Side-chain changes in an antibody Fv modelled against a Hyphomicrobiales excisionase

The binder covers a surface of the excisionase made of short strands, neighbouring helices and loops, where hydrophobic patches lie among charged side chains. All structures and binding outcomes here are predicted, not measured.

Target sequence: MNTVQNDAVAYSVADAARVSGMGRSTVYNAISAGELKARKLGKRTVVLRTDLEEWLAGAPIYSAETKADCPANRAA

Starting Fv: VH: QVQLVQSGGGLVQPGGSLRVSCAASGFTFNNFAMDWVRQAPGKGFEWVGRSIFFANRVTTEYAASVRGRFTISRHTSEDLLYLELNTVKTEDTAVYFCARLGIPGLPLGGNEEGGAIWGQGTMVTVSS VL: DIQMTQSPSSVSASVGDRVIITCRASQGIIDELAWYQQKPGRAPRLLIYDADDLASGVPSRFSGRGSGTEFTLTINSLQPEDFATYYCQQDFGIPLTFGGGTKVEIK

Predicted structure:
């Protein structure tokens, strides 16, 4: 089994935030809430590329009916 | 063999432009964040910027000292990383290193050379 | 930005000496700190990552300790090839930042 090549990509929490367009605290909150899978590498918290992609793909689809309730609309 | 081989550099006048290149081999280039770090003569290190490939897009981040003047580009099919220095100043004089700093110790393929890989450095001199 | 303060700036030492270098972060970085060795005209060489993990091929006389904001590199019986400049570097946050360096010189 040679799965290590395909699973080579992991991100720090900071880099996961950067590539997803989210804030670092947003990524940590998603991890804490169980919405974004994270792994421990020693004391480090890392996010696998595939788990980050899955988390982003699972975000609610924007519609005009939910515009007022979108998290971005309540940020100031 | 995992390595980063740099080329380019040299003398440039203030306000001018220069490109430094970095060729990666021996690892899956697109799976790793890549960094540029510089060291002024007789000084310590300053991080310049980072390039990450994700979801078929390149995301870049820059140190404040170079943002708007420098551009990092990644040629993913050729495993090449570039740093374009524009509107250069004398304080940009430094040895520029490309590096894979990533997450040290991550068992990627089980064959990590301590996690961090550095190129040999390229001197850029900004002088009249 | 996370400031890394490294001390001492230089050390005069003899072969066989124990050398201790300290690095302080301006905020908590858990254990996301690396130590590098650099000789003139060369790229830095990774010695320690995650505060206390020895990089591949690095002699066991090098060790690291610390977490949070305080970190040390110890060279436990200095060898002739260890006269170099040493830098700490945090990778907890962007921008990555480095200590000012510690030059270890022959006495």
């Amino acid at each position: 089994m040679n799965t290590v090549q395909n699973d080579a990509v992991a991100y720090s929490v900071a880099d996961a935030a950067r590539v997803s367009g989210m804030g670092r605290s947003t990524v940590y909150n998603a991890i804490s809430a169980g919405e974004l899978k994270a792994r421990k590498l020693g004391k480090r918290t890392v996010v696998l590329r595939t788990d980050l992609e899955e988390w982003l793909a699972g975000a609610p689809i924007y519609s005009a009916e939910t515009k007022a309730d979108c998290p971005a609309n309540r940020a100031a | 063999q995992v390595q980063l081989v740099q080329s380019g550099g040299g003398l440039v006048q203030p306000g001018g432009s220069l490109r430094v290149s970095c060729a990666a081999s021996g690892f899956t280039f697109n799976n790793f964040a890549m960094d540029w770090v510089r060291q002024a003569p007789g000084k310590g290190f300053e991080w310049v910027g980072r390039s990450i490939f994700f979801a078929n897009r390149v995301t870049t981040e820059y140190a404040a000292s170079v943002r708007g003047r420098f551009t990092i580009s990644r040629h993913t099919s050729e495993d090449l990383l570039y740093l374009e220095l524009n509107t250069v100043k004398t304080e940009d004089t430094a040895v520029y290193f490309c590096a894979r700093l990533g997450i040290p110790g991550l068992p990627l393929g089980g064959n990590e050379e301590g996690g961090a890989i550095w190129g040999q450095g390229t001197m850029v001199t900004v002088s009249s | 930005d996370i400031q890394m303060t490294q001390s001492p700036s230089s050390v005069s030492a003899s072969v066989g000496d124990r050398v201790i270098i300290t690095c302080r972060a301006s905020q908590g970085i858990i254990d996301e700190l690396a130590w590098y060795q650099q000789k003139p005209g060369r790229a830095p060489r990774l010695l320690i990552y995650d505060a206390d993990d020895l990089a591949s091929g690095v002699p066991s006389r090098f060790s690291g300790r610390g977490s949070g904001t305080e970190f040390t590199l110890t060279i436990n019986s200095l060898q002739p090839e260890d006269f170099a400049t040493y830098y700490c570097q945090q990778d907890f946050g962007i921008p990555l930042t480095f200590g000012g360096g510690t030059k270890v010189e022959i006495k």

Numbering is sequential along each chain. Binder residues are labelled VH or VL, and unlabelled residues belong to the target. Each round modifies the reference, the best design so far.

Round 1 makes VH Pro104Phe/Leu108Phe in CDR-H3, where the proline grazes Leu41 and Arg44 and the leucine grazes Asp7 and Ala8. In prediction, the variant looks like a step backward. It has no reliable placement on the target, perhaps because the loop cannot accommodate both rings.

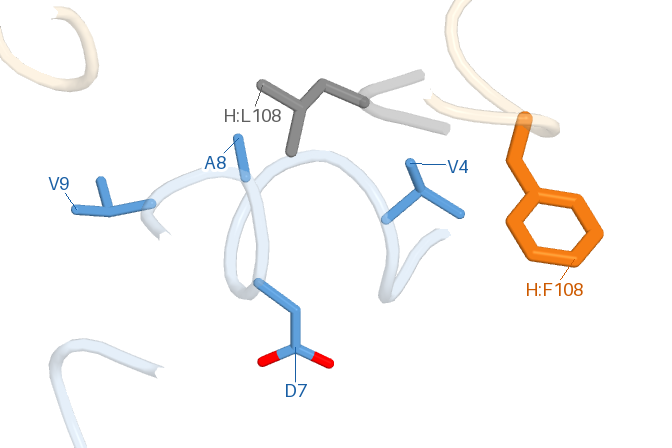
VH Leu108Phe is overlaid on the reference pose near Asp7, Ala8 and Val9, with the old side chain gray, the new one orange and target residues blue. In every panel, a dashed line is a polar contact in that particular model; some don't hold up in repeat predictions, and the text doesn't count them.

Round 2 combines VH Ile103Pro/Leu108Pro with VL Asp91Glu/Phe92Tyr. VH Ile103 rests on Ala10, Tyr11, Arg44 and Val46, VL Asp91 forms a salt bridge with Arg44, and the other two touch lightly. The net result is poorer predicted binding. No dependable pose emerges; the prolines may distort CDR-H3.

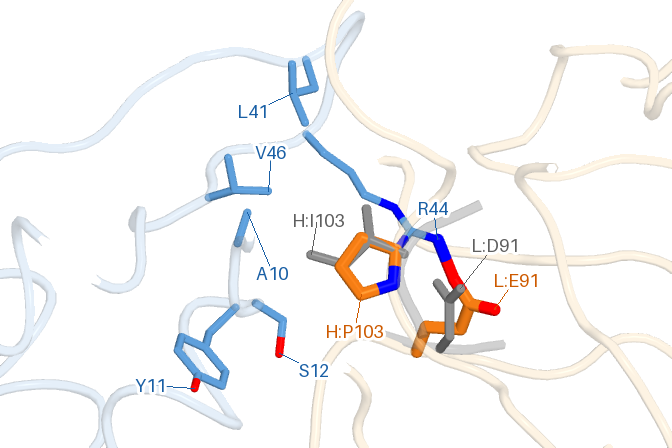
VH Ile103Pro and VL Asp91Glu are shown with Ala10, Tyr11, Arg44 and Val46.

Round 3 tests VH Asn31Met/Ile103Leu with VL Glu32Tyr/Phe92Gln. VH Asn31 lies against Val9, VL Glu32 pairs with Arg44, and VL Phe92 brushes Arg24. The computed consequence for complex formation is a loss. The binding mode is uncertain, and removing an acidic partner of Arg44 may contribute.

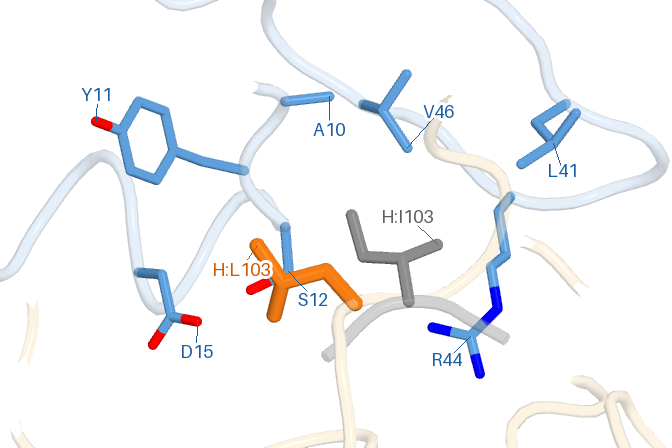
VH Ile103Leu is overlaid on the reference pose beside Ala10, Tyr11, Arg44 and Val46.

Round 4 introduces VH Pro104Gly/Leu106Phe/Leu108Val with VL Asp31Phe. VH Leu106 contacts Ala10 and Leu41, and VL Asp31 forms a salt bridge with Lys43. Predicted affinity is higher than the reference's, and all four changes are kept. VH Phe106 retains those contacts and adds packing and a backbone hydrogen bond with Ala8, while VL Phe31 lies along Lys43 and Arg44. VH Gly104 only skims Ala10, and VH Val108 makes no lasting contact. A more flexible loop may fit the target strand better, though no change is isolated.

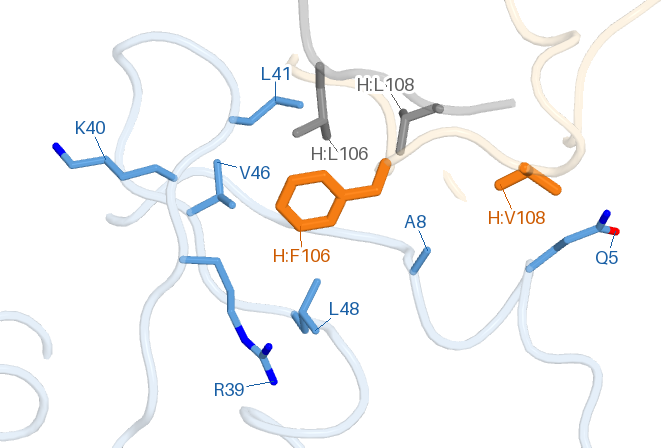
VH Leu106Phe/Leu108Val is shown near Ala8, Leu41 and Val46, with the previous binder overlaid on the new pose.

Round 5 makes VL Ile94Phe in CDR-L3, where the isoleucine leans on Arg18. The modelled variant looks like an improvement and becomes the reference. The ring reaches Ala14 as well as Arg18, which now meets VH Ile52 and VH Thr59, pairs with VH Glu61 and no longer lies near the like charge of VH Arg50. The broader side chain probably helps seat this helix.

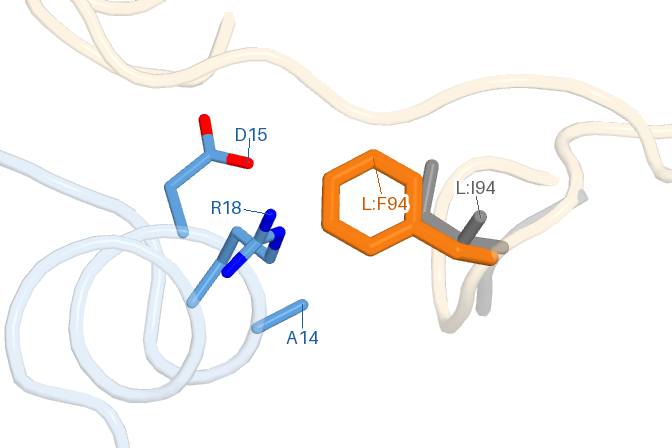
VL Ile94Phe is shown with Ala14, Asp15 and Arg18.

Round 6 makes VL Asp50Trp in CDR-L2. The aspartate forms a salt bridge with Arg44 and a backbone hydrogen bond with Lys43. The result is far poorer predicted binding. No credible complex is found, suggesting that this basic loop needs the small acid opposite it.

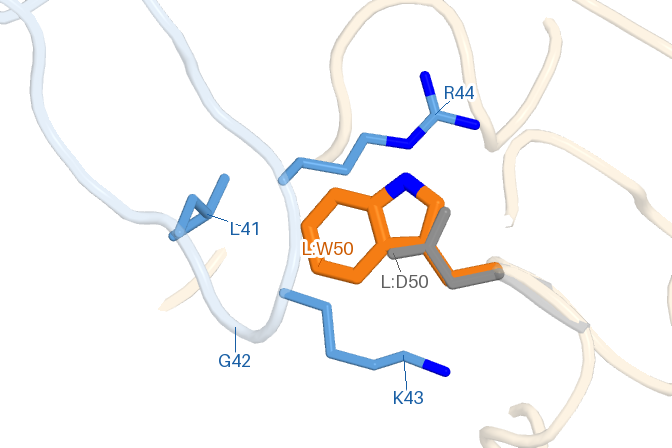
VL Asp50Trp is overlaid on the reference pose beside Lys43 and Arg44.

Round 7 joins VH Ile52Leu/Phe54Trp/Thr59Leu to VL Asp50Phe, again replacing that aspartate. VH Phe54 sits among Tyr11, Val19, Arg49, Leu52, Glu53 and Leu56, while VH Ile52 and VH Thr59 cover Arg18 and Val19. The computed effect on complex formation is a large loss. The pose is unresolved, and given round 6, losing the acid could suffice.

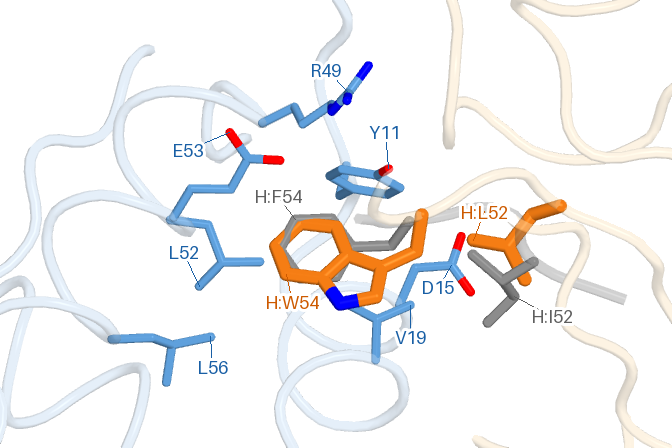
VH Ile52Leu/Phe54Trp is shown with Tyr11, Asp15, Val19 and Leu56.

Round 8 tests VH Phe54Leu/Gly104Tyr/Phe106Leu with VL Glu32Arg. VH Phe54 occupies its pocket, VH Gly104 skims Ala10 to Ser12, VH Phe106 now bonds to the Ala10 backbone, and VL Glu32 pairs with Arg44. Expected affinity is far below the reference's. No trustworthy pose remains; repulsion from Arg44 and an underfilled pocket are both plausible causes.

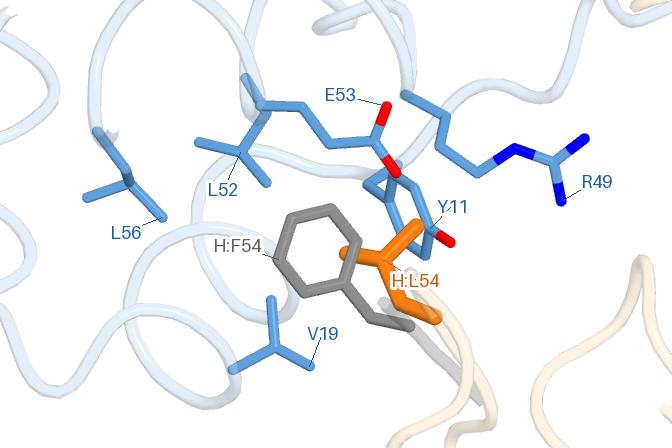
VH Phe54Leu is overlaid on the reference pose among Tyr11, Val19, Leu52 and Leu56.

Round 9 makes VL Asp50Gly/Asp53Tyr, replacing an Arg44 partner and a residue that just reaches Lys43. In the model, this looks like a long step backward. The tyrosine meets Gly42 and hydrogen-bonds to the Lys43 backbone, but the glycine holds nothing, and packing is lost between VL Glu32 and Arg44 and between VL Phe94 and Ala14. Since glycine adds no bulk, the missing charge is the likelier explanation.

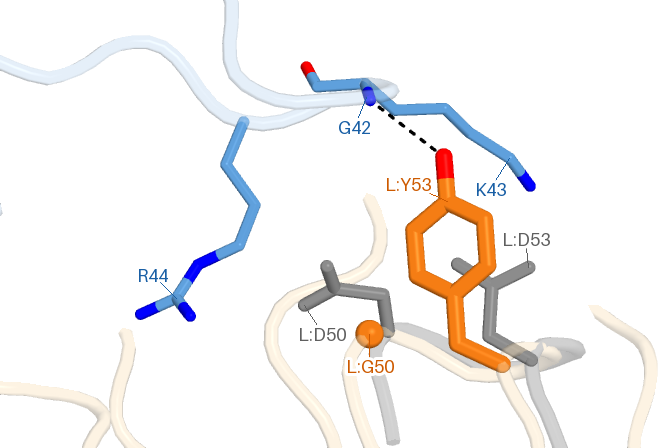
VL Asp50Gly/Asp53Tyr is shown with Gly42, Lys43 and Arg44.

Round 10 introduces VH Phe54Met/Ile103Asn/Gly104Tyr/Val108Trp. Besides the pocket residue and the glycine, this replaces VH Ile103, now only loosely engaged, and VH Val108, which now touches Leu41 and bonds to the Ala8 backbone. The outcome is much poorer predicted binding. The variant cannot be placed reliably, possibly because large rings crowd the target strand.

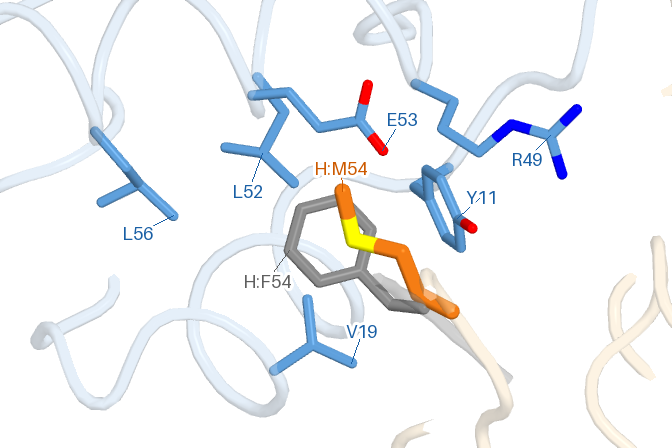
VH Phe54Met is overlaid on the reference pose among Tyr11, Val19, Leu52 and Leu56.

Round 11 pairs VH Phe106Asp with VL Phe92Ile. The VH ring covers Ala10 and Leu41, and the VL ring lies on Arg24. The computed effect on complex formation is about nil, and the reference stands. The aspartate has no persistent contact, and the isoleucine only brushes Ala14 and Arg24. These contacts do not explain the tolerance, but neither ring appears essential.

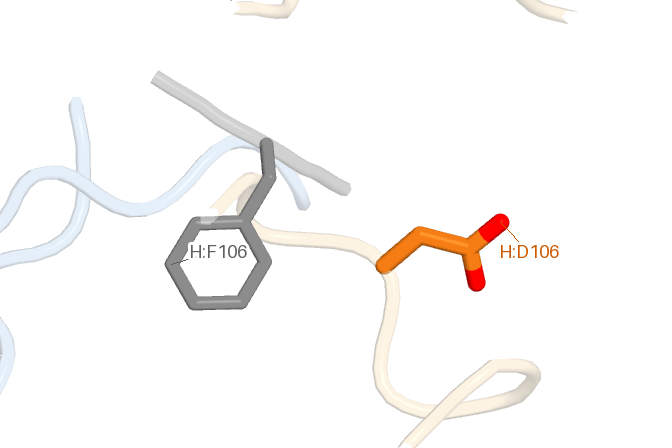
VH Phe106Asp is shown with the previous binder overlaid on the new pose and no target residue close enough to draw.

Round 12 makes VH Phe54Trp/Phe106Leu, altering the pocket residue and the ring over Leu41. Predicted affinity is lower than the reference's. The tryptophan keeps the same neighbours, while the leucine still touches Leu41 but shifts its backbone bond from Ala10 to Ala8. A cramped pocket or the shifted loop could be responsible.

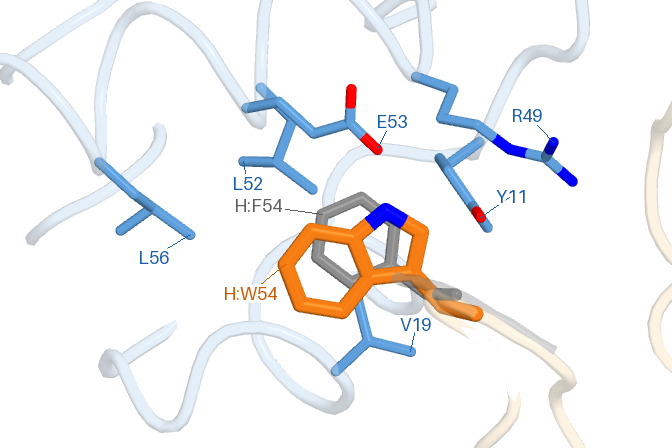
VH Phe54Trp is shown among Tyr11, Val19, Arg49, Leu52, Glu53 and Leu56.

Round 13 combines VH Gly105Phe with VL Asp50Gln/Asp52Gln/Asp91Gly. The glycine skims Val9 to Tyr11, and the aspartates form salt bridges with Lys43 or Arg44. The prediction is a major step backward. No convincing pose survives, probably because the basic loop loses so much opposing charge.

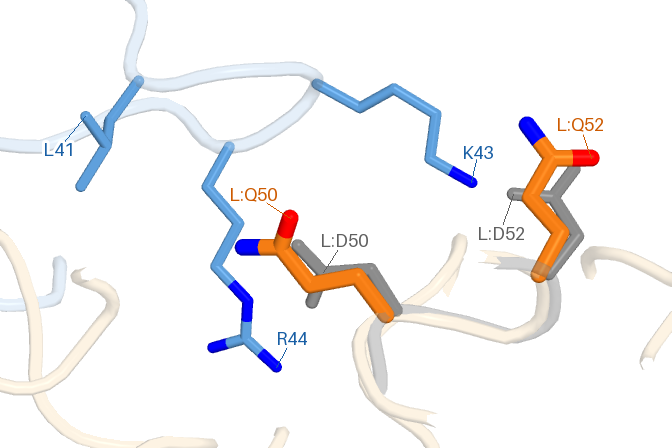
VL Asp50Gln/Asp52Gln is overlaid on the reference pose near Leu41, Lys43 and Arg44.

Round 14 makes VH Phe53Tyr/Phe54Leu. VH Phe53 makes a backbone hydrogen bond with Tyr11, beside the pocket holding VH Phe54. The result is far poorer predicted binding. The complex is ill-defined; leucine may fill the pocket less well than a flat ring, although the tyrosine could contribute.

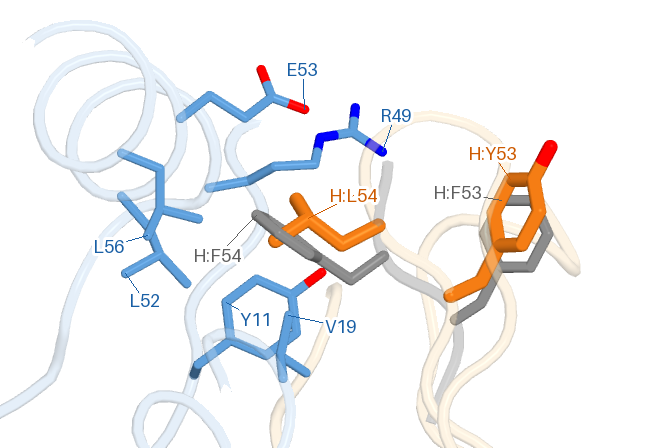
VH Phe53Tyr/Phe54Leu is shown with Tyr11, Val19, Leu52 and Leu56.

Round 15 pairs VH Gly105Met with VL Phe92Asp. The glycine hardly reaches Val9 and Tyr11, while the phenylalanine lies on Arg24 and makes a backbone hydrogen bond with it. The computed effect on complex formation is a large gain, and both changes are kept. The methionine nestles against Val9 and Tyr11, and the aspartate keeps the Arg24 bond. VH Gly104 gains a backbone bond with Ser12 and VL Phe94 reaches Asp15, though VH Glu61 loses packing on Arg18. New hydrophobic cover and an acid near Arg24 may both help.

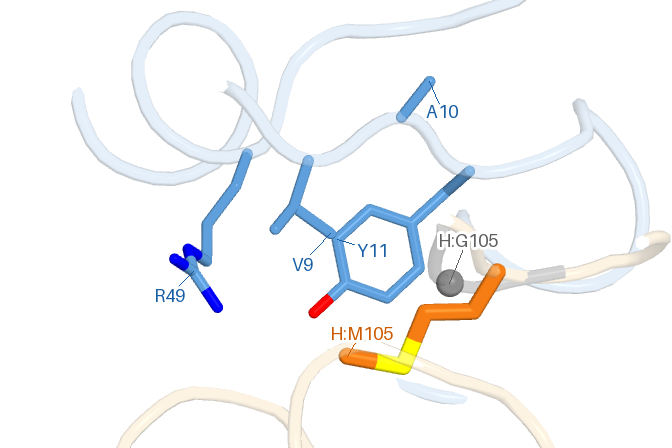
VH Gly105Met is shown with Val9, Ala10, Tyr11 and Arg49.

Round 16 tests VH Gly104Ile/Phe106Leu with VL Asp92Phe/Phe94Ile. The outgoing residues engage Ser12, Ala10 and Leu41 from VH, and Arg24, Ala14 and Asp15 from VL. Expected affinity is far below the reference's. No firm pose is found; a branched side chain may obstruct the approach to Ser12, and the change from round 5 is undone.

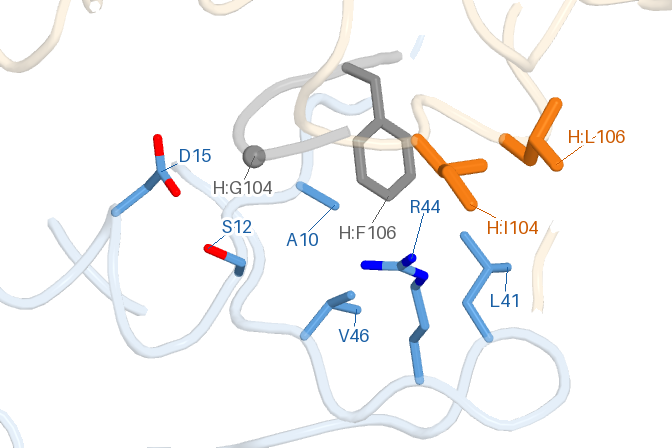
VH Gly104Ile/Phe106Leu is overlaid on the reference pose near Ala10, Ser12 and Leu41.

Round 17 makes VH Ile103Thr/Gly114Ser. The isoleucine only grazes Arg44, and the glycine has no regular target contact. In prediction, the variant looks essentially unchanged and is not adopted. Both positions stay peripheral, which probably explains the tolerance. VH Val108 gains contact with Ala10, while VL Asp91 loses its Arg44 salt bridge.

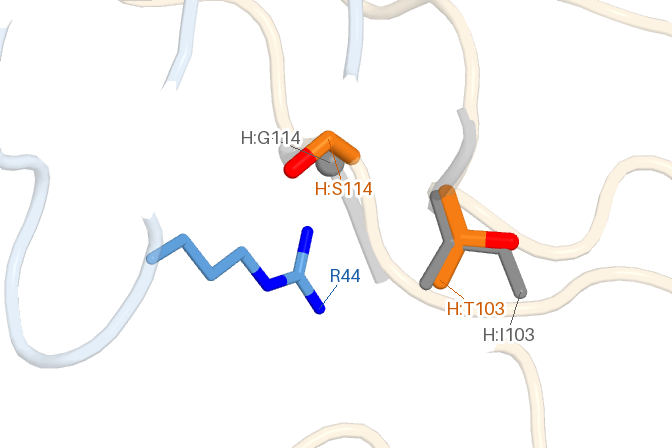
VH Ile103Thr/Gly114Ser is shown with Arg44.

The best design comes from round 15 and carries VH Pro104Gly/Gly105Met/Leu106Phe/Leu108Val with VL Asp31Phe/Phe92Asp/Ile94Phe. It has a confidently modelled interface and far better predicted binding than the start.

Final Fv: VH: QVQLVQSGGGLVQPGGSLRVSCAASGFTFNNFAMDWVRQAPGKGFEWVGRSIFFANRVTTEYAASVRGRFTISRHTSEDLLYLELNTVKTEDTAVYFCARLGIGMFPVGGNEEGGAIWGQGTMVTVSS VL: DIQMTQSPSSVSASVGDRVIITCRASQGIIFELAWYQQKPGRAPRLLIYDADDLASGVPSRFSGRGSGTEFTLTINSLQPEDFATYYCQQDDGFPLTFGGGTKVEIK

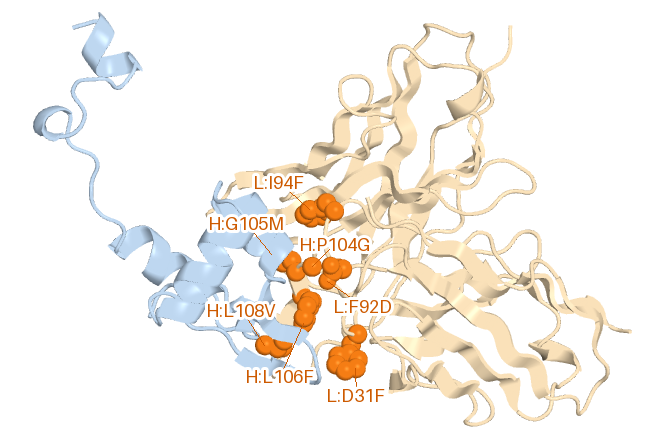
The whole final complex is shown with the target pale blue, the binder pale orange and the side chains that differ from the start as orange spheres.

Against this target, the predictions favor acids facing Lys43 and Arg44, above all VL Asp50, supported by VL Asp52 and VL Asp91. They favor VH Phe54 in the pocket lined by Tyr11, Val19, Leu52 and Leu56, and an aromatic VL Phe94 against the helix bearing Ala14 and Asp15. That helix also pairs Asp15 with VH Arg50 and Arg18 with VH Glu61. Along Ala8 to Ser12, they favor CDR-H3 backbone pairing with a compact VH Gly104 and a flexible, hydrophobic VH Met105, the latter tested only together with VL Asp92. VH positions 103 and 106 appear more forgiving. The changes to avoid are removing VL Asp50 or VL Glu32, replacing VH Phe54, and adding bulk at VH position 104 or 108, although only the first was tested alone.